Q: The target is a DUF6950 family protein from Paracoccaceae.

Target sequence: MTRHPEWRARLTAFIAEHSRTAYRPGRHDCILFAGGARLAVRGEDLTGPYIGRYRTIAGGLKLLRTLGHADHVSAITGGLEQIPVAYAQVGDLVELEGEDGLAAMGVVGGEHIYALTPRGAGLVLLTSARRAWRQ

Starting minibinder: SKEEILEIYEEIMEILMEELDIYEEAQKKLREKGKSSKEIDKGFDFLHDLAMKIRKEYLKLLNS

A: All structures and binding outcomes here are predictions, with no experiment behind them.

Q: What does E14P, in the binder's first helix, do?

A: Predicted binding is greatly reduced. In the starting design, Glu14 forms a salt bridge with target Arg55 and rests against target Thr56. The variant cannot be placed reliably on the target. Proline removes the charge and lacks the backbone NH that a helix needs for hydrogen bonding, so both effects may contribute.

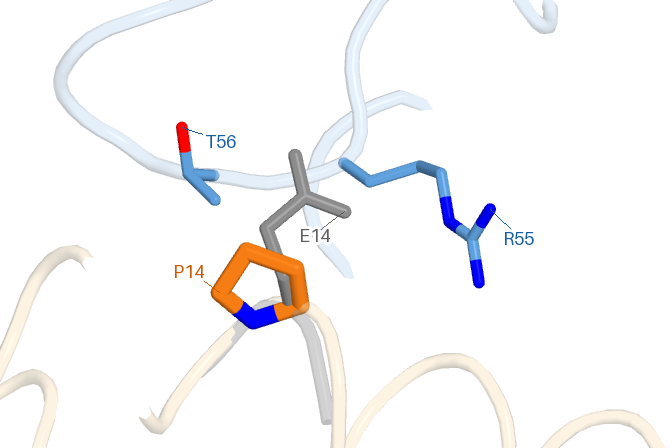
E14P overlaid on the earlier pose, with the old side chain gray, the new one orange, and target Arg55 and Thr56 blue. Throughout, dashed lines are the polar contacts of just the one model drawn; the text follows the consensus of the predictions, so the two can differ.

Q: And E14I at the same position?

A: It comes out behind the starting design in the prediction, again with no dependable pose. Isoleucine fits a helix better than proline but cannot pair with target Arg55, which suggests that the acidic group itself matters.

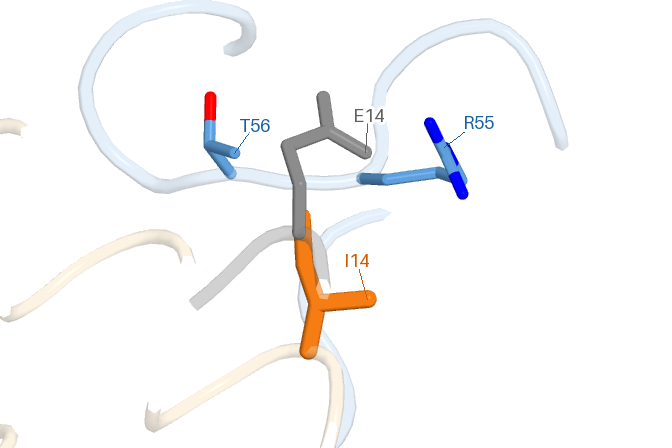
E14I beside target Arg55 and Thr56.

Q: How does K56R, in the second helix, fare?

A: Predicted binding is essentially unchanged, so the starting design stays. Lys56 only grazes target Glu99 and Asp100, and arginine does likewise, keeping the positive charge without engaging either acid more closely.

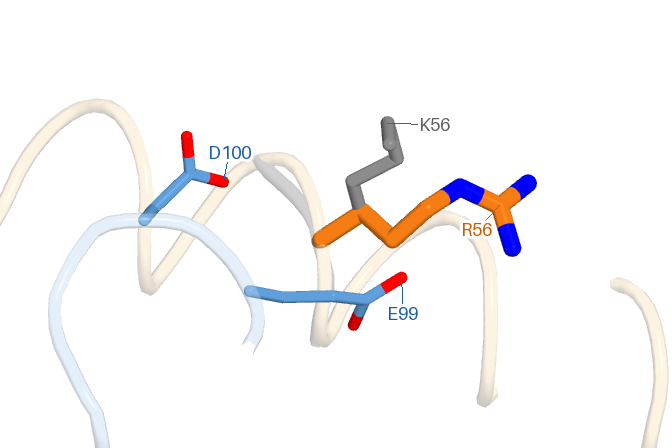
K56R near target Glu99 and Asp100.

Q: What about D21Y and E24I together in the first helix?

A: The pair is far inferior by the score. Binder Asp21 forms salt bridges with target Arg24, Arg27 and Arg55, and binder Glu24 with target Arg24 and Arg27. With both acids replaced, the binder's placement becomes uncertain. This arginine-rich patch probably needs negative partners, though the step cannot apportion the loss between the mutations.

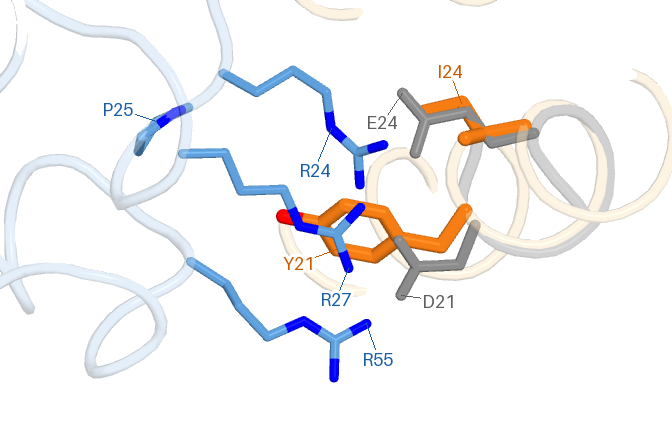
D21Y and E24I overlaid on the earlier pose, with target Arg24, Pro25, Arg27 and Arg55.

Q: What happens with M52F in the second helix?

A: It comes out far ahead in the prediction and becomes the best design so far. Phe52 lies against target Tyr23 and Pro118, just as methionine does. A flat, rigid ring plausibly fits those cyclic side chains better than a flexible chain. The binder's first helix also gains contacts: Glu10 forms a salt bridge with target Lys62, Met13 reaches target Ile57, and Glu18 leans on target Arg55.

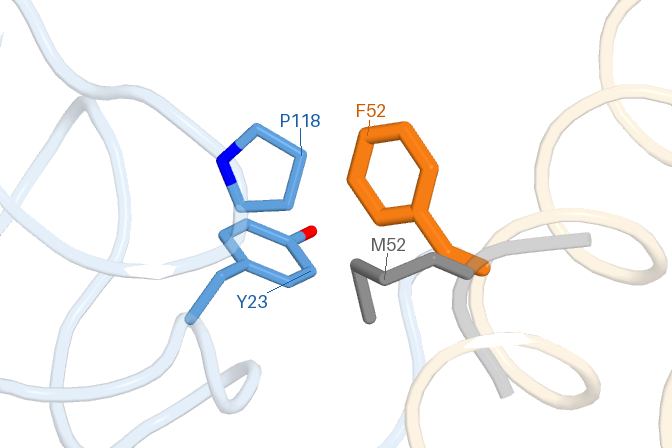
M52F with target Tyr23 and Pro118.

Q: With Phe52 carried forward, what does E14A do?

A: It underperforms badly in silico and yields no trustworthy pose. Alanine favors helices, so helix disruption is an unlikely explanation. More probably, the binder misses the glutamate's salt bridge to target Arg55 and its packing against target Thr56.

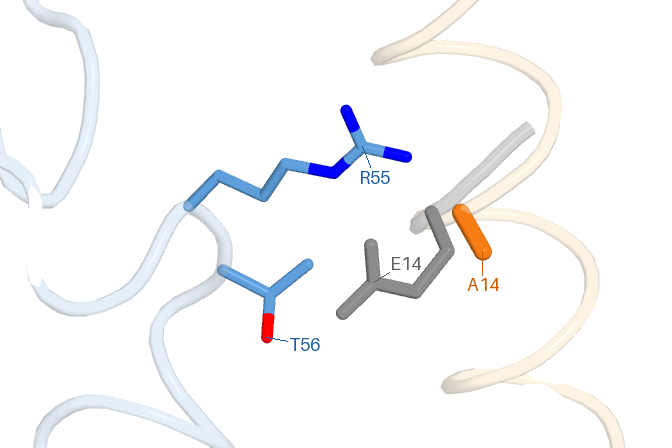
E14A overlaid on the earlier pose, next to target Arg55 and Thr56.

Q: And L59A, toward the end of the second helix?

A: Predicted binding is sharply reduced. Leu59 sits against target Asp100 and Leu102, whereas the alanine variant has no well-defined binding position. A methyl group is probably too short to cover that target loop.

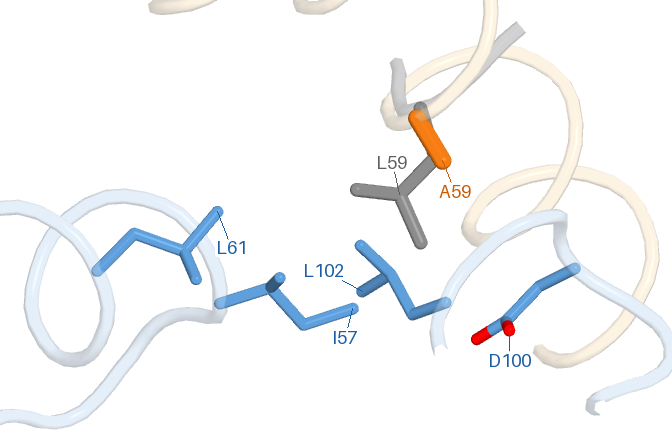
L59A among target Ile57, Leu61, Asp100 and Leu102.

Q: How does E10P, in the first helix, compare?

A: It falls far behind the best design so far in the prediction. Glu10 touches target Ala58 and pairs with target Lys62, but with proline no reliable complex emerges. Losing the charge pair and distorting the helix are both plausible causes.

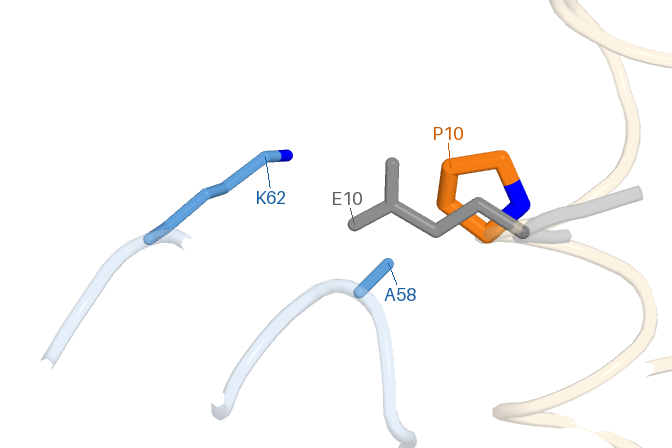
E10P overlaid on the earlier pose, by target Ala58 and Lys62.

Q: What comes of H48V in the second helix?

A: It is inferior by the score. His48 nestles against target Ala22 and Pro118 and hydrogen-bonds to the backbone of target Tyr23. Valine keeps the packing, but its side chain cannot make that bond, which may help align the binder. Elsewhere, binder Glu10 loses its salt bridge to target Lys62 and binder Glu18 loses its hold on target Arg55. A new contact between binder Ala51 and target Tyr23 does not compensate.

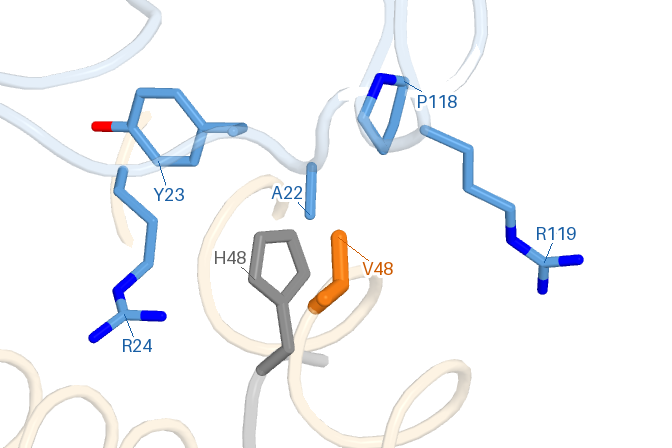
H48V with target Ala22, Tyr23, Arg24, Pro118 and Arg119.

Q: What does the step L20A, in the first helix, give?

A: A large reduction in predicted binding. Leu20 lies along target Arg24, and trimming it to alanine leaves the pose unresolved. The longer nonpolar side chain may support that arginine where the binder's acids can reach it.

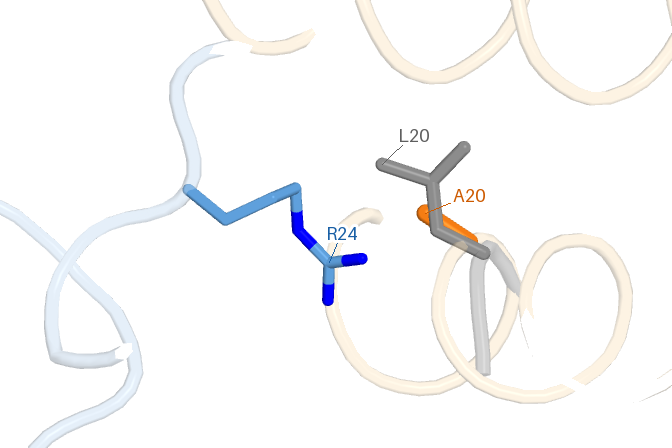
L20A beside target Arg24.

Q: And M17E, on the same helix?

A: Predicted binding is improved, and Glu17 joins Phe52 in the best design so far. Met17 makes packing contacts with target Arg24 and Arg55. Glutamate instead forms salt bridges with target Arg24 and Arg27, plus a backbone hydrogen bond with that same Arg24. An acid seems to suit this positive patch better than a nonpolar chain. Binder Lys56 also settles against target Asp100.

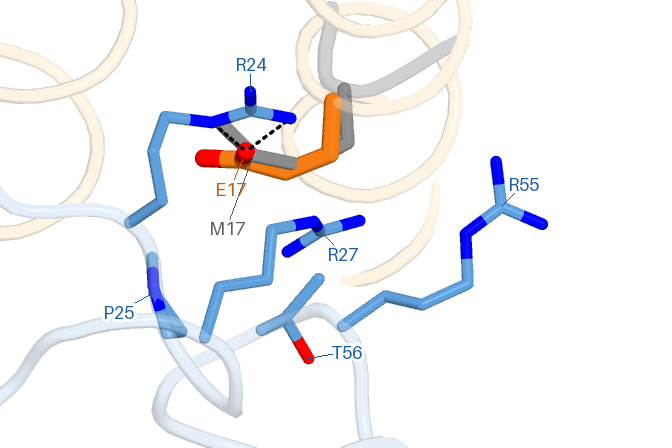
M17E with target Arg24, Pro25, Arg27, Arg55 and Thr56.

Q: On that design, what is the effect of F52Y?

A: The two are about level by the score, so Phe52 stays. Tyrosine keeps the contact with target Pro118 and adds a hydrogen bond to target Glu99, while binder Lys56 slips off target Asp100. The shared aromatic ring appears to be what counts, and an extra hydrogen bond need not bring a net gain.

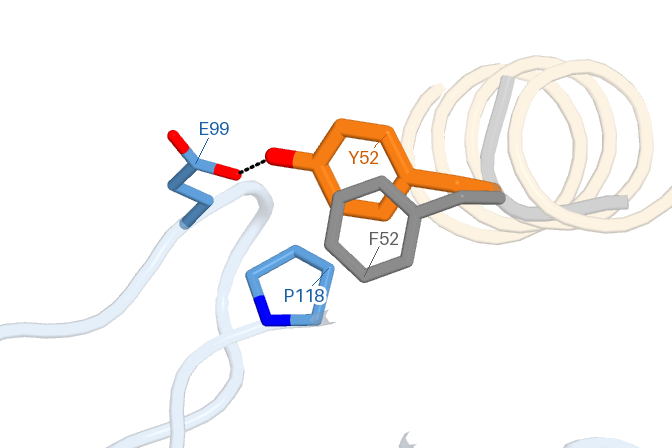
F52Y near target Glu99 and Pro118.

Q: How do M13T and E14D fare together in the first helix?

A: They underperform by a wide margin in silico. Met13 covers target Thr56 and Ile57, whereas threonine only brushes the former. Asp14 retains the salt bridge to target Arg55 but loses the packing against target Thr56, and binder Lys56 leaves target Asp100. Both new side chains are shorter, which suggests that reach matters as well as charge, although neither mutation is tested alone.

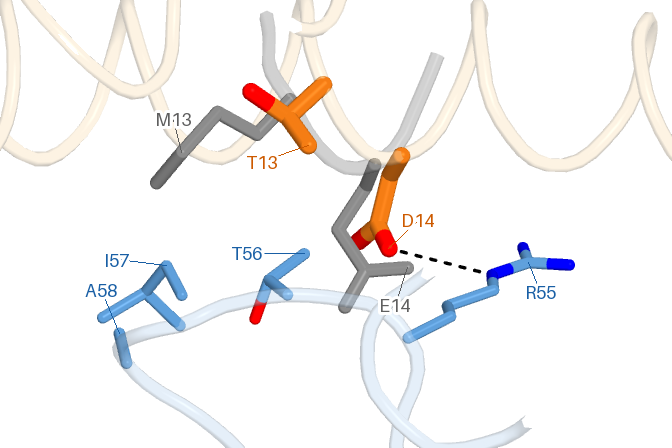
M13T and E14D with target Arg55, Thr56, Ile57 and Ala58.

Q: What about R55Q, in the binder's second helix?

A: It roughly ties in the prediction and is not kept. Like the binder's Arg55, glutamine hydrogen-bonds to target Tyr23 and fits against target Tyr23 and Ile57, though binder Lys56 loses its contact with target Asp100. A long polar side chain seems sufficient here, with or without a charge.

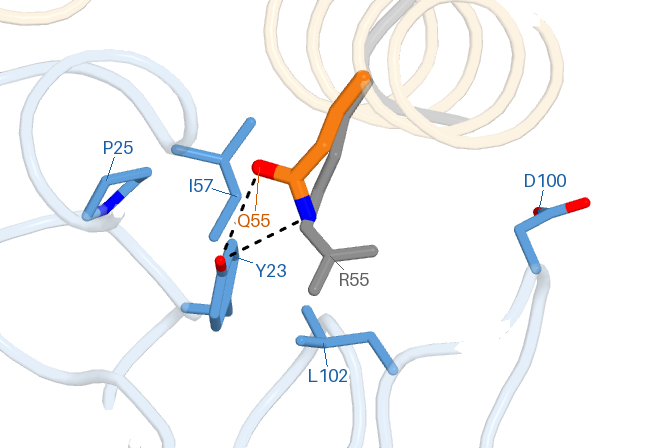
Binder R55Q with target Tyr23, Pro25, Ile57, Asp100 and Leu102.

Q: What does E10Y do?

A: It comes out behind in the prediction. Tyrosine still touches target Ala58 but gives up the salt bridge to target Lys62, and binder Asp45 loses its own to target Arg119. Taken with the proline result, this points to a preference for an acid at binder position 10.

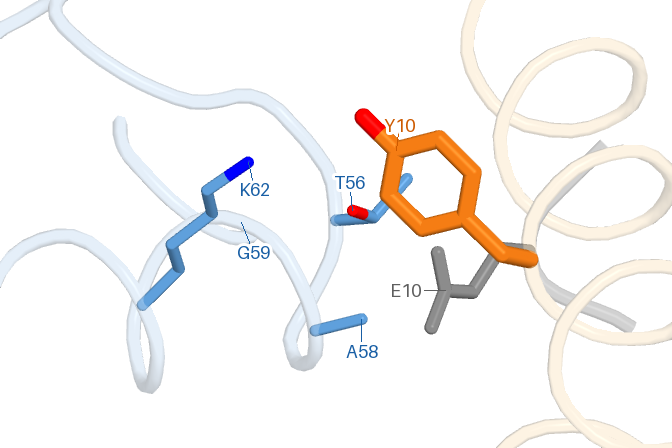
E10Y near target Thr56, Ala58, Gly59 and Lys62.

Q: And E18K, in the first helix?

A: Predicted binding is about the same, and Glu18 is retained. Its salt bridge with target Arg55 gives way to simple packing by lysine. Since even a charge reversal is tolerated, this bridge seems less important than the one binder Glu14 makes with the same arginine.

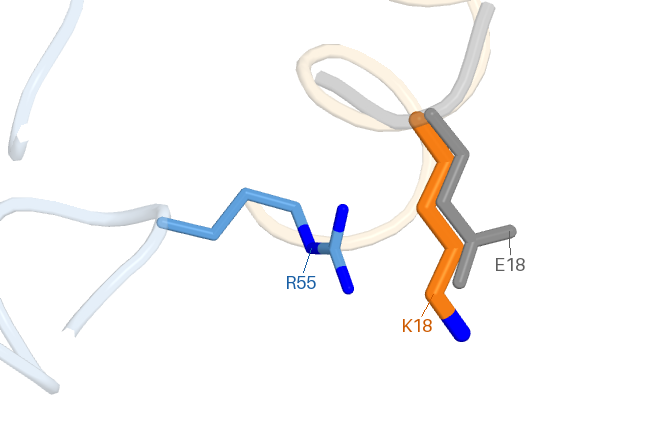
E18K beside target Arg55.

Q: How does L20M compare?

A: It performs on a par with the best design so far in silico, so Leu20 remains. Methionine preserves the contact with target Arg24, although the salt bridge from binder Asp45 to target Arg119 drops out. Set beside the alanine result, this suggests that the position needs nonpolar bulk more than an exact shape.

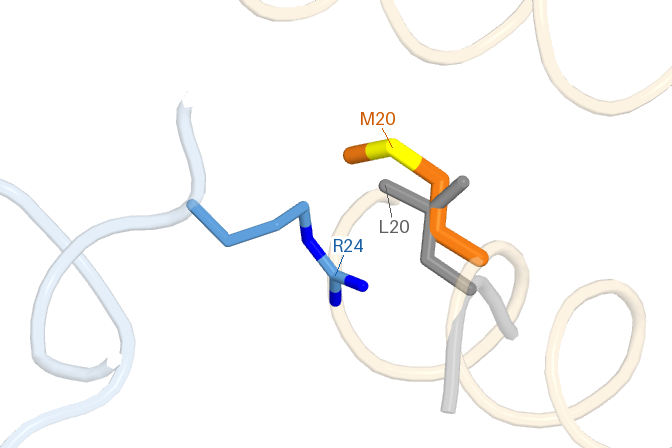
L20M beside target Arg24.

Q: What happens with I15K in the first helix and F44W in the second?

A: The combination is superior by the score, and both mutations are carried forward. Binder position 15 makes no lasting target contact as either residue. Phe44 rests on target Ala22, and the larger tryptophan also reaches target Arg119, a type of side chain that often lies well against an indole ring. Binder His48 gains a hydrogen bond to that arginine, while binder Lys56 loses its packing against target Asp100. The contacts make Trp44 a plausible contributor, but this step cannot separate its effect from that of Lys15.

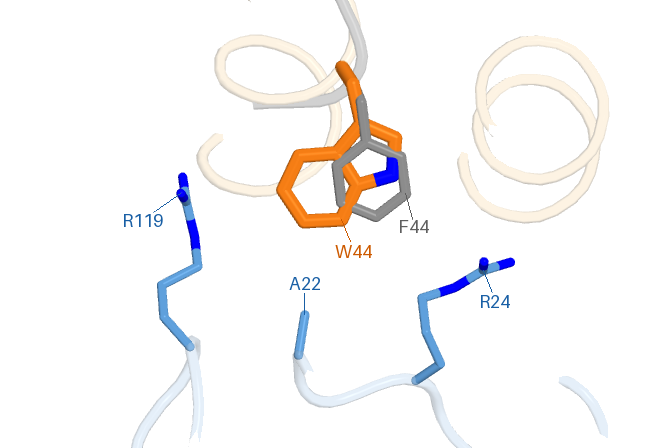
F44W with target Ala22, Arg24 and Arg119.

Q: And I54V, in the second helix?

A: Predicted binding is effectively unchanged, and Ile54 stays. Neither side chain keeps a consistent contact with the target, so the small trim probably leaves the interface alone.

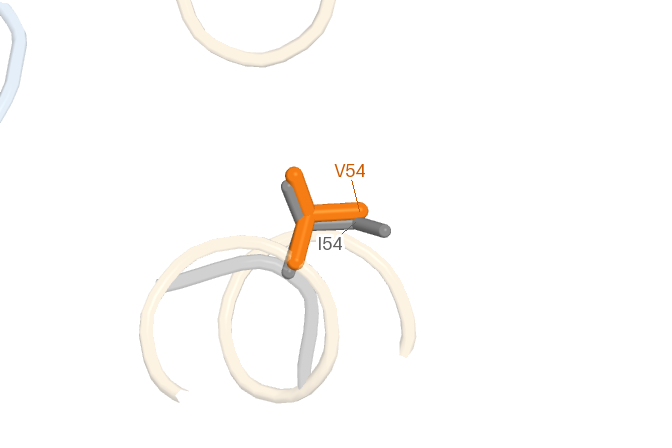
I54V, with no target residue close enough to draw.

Q: Which design is best overall?

A: The one carrying I15K, M17E, F44W and M52F. It comes out far ahead of the starting design in the prediction, and its interface is modelled with confidence.

Its sequence is: SKEEILEIYEEIMEKLEEELDIYEEAQKKLREKGKSSKEIDKGWDFLHDLAFKIRKEYLKLLNS

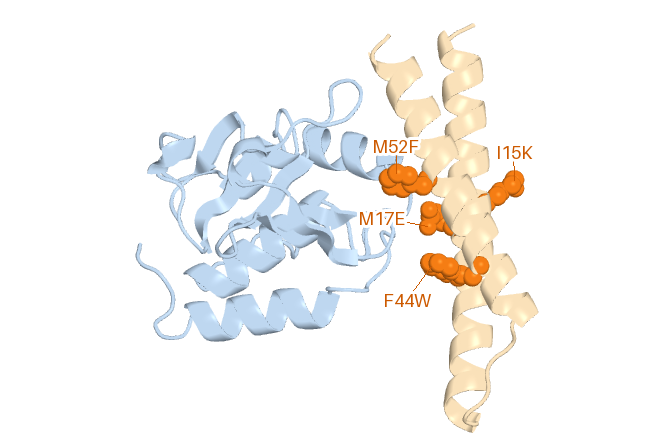
The whole final complex, with the target pale blue, the binder pale orange, and side chains that differ from the start as orange spheres.

Q: What does this target want from a binder?

A: The predictions favor an acidic face on the first helix. Binder Glu17, Asp21 and Glu24 meet the patch formed by target Arg24 and Arg27, binder Glu14 pairs with target Arg55, and binder Glu10 with target Lys62. Sizeable nonpolar side chains belong among these acids: methionine at position 13 against target Thr56 and Ile57, and leucine or methionine at position 20 against target Arg24.

On the second helix, they favor an aromatic ring at position 52 by target Tyr23 and Pro118, histidine at 48 to bond with the target backbone, and leucine at 59 against target Asp100. Binder Trp44, favored in combination with Lys15, joins binder Asp45 and Asp49 around target Arg119. Arginine or glutamine serves at binder position 55, and positions 18, 54 and 56 tolerate the mutations tried.

The predictions argue against prolines in the first helix, uncharged replacements for its key acids, loss of the hydrogen bond from position 48, and shortening the side chains that reach across to pack against the target.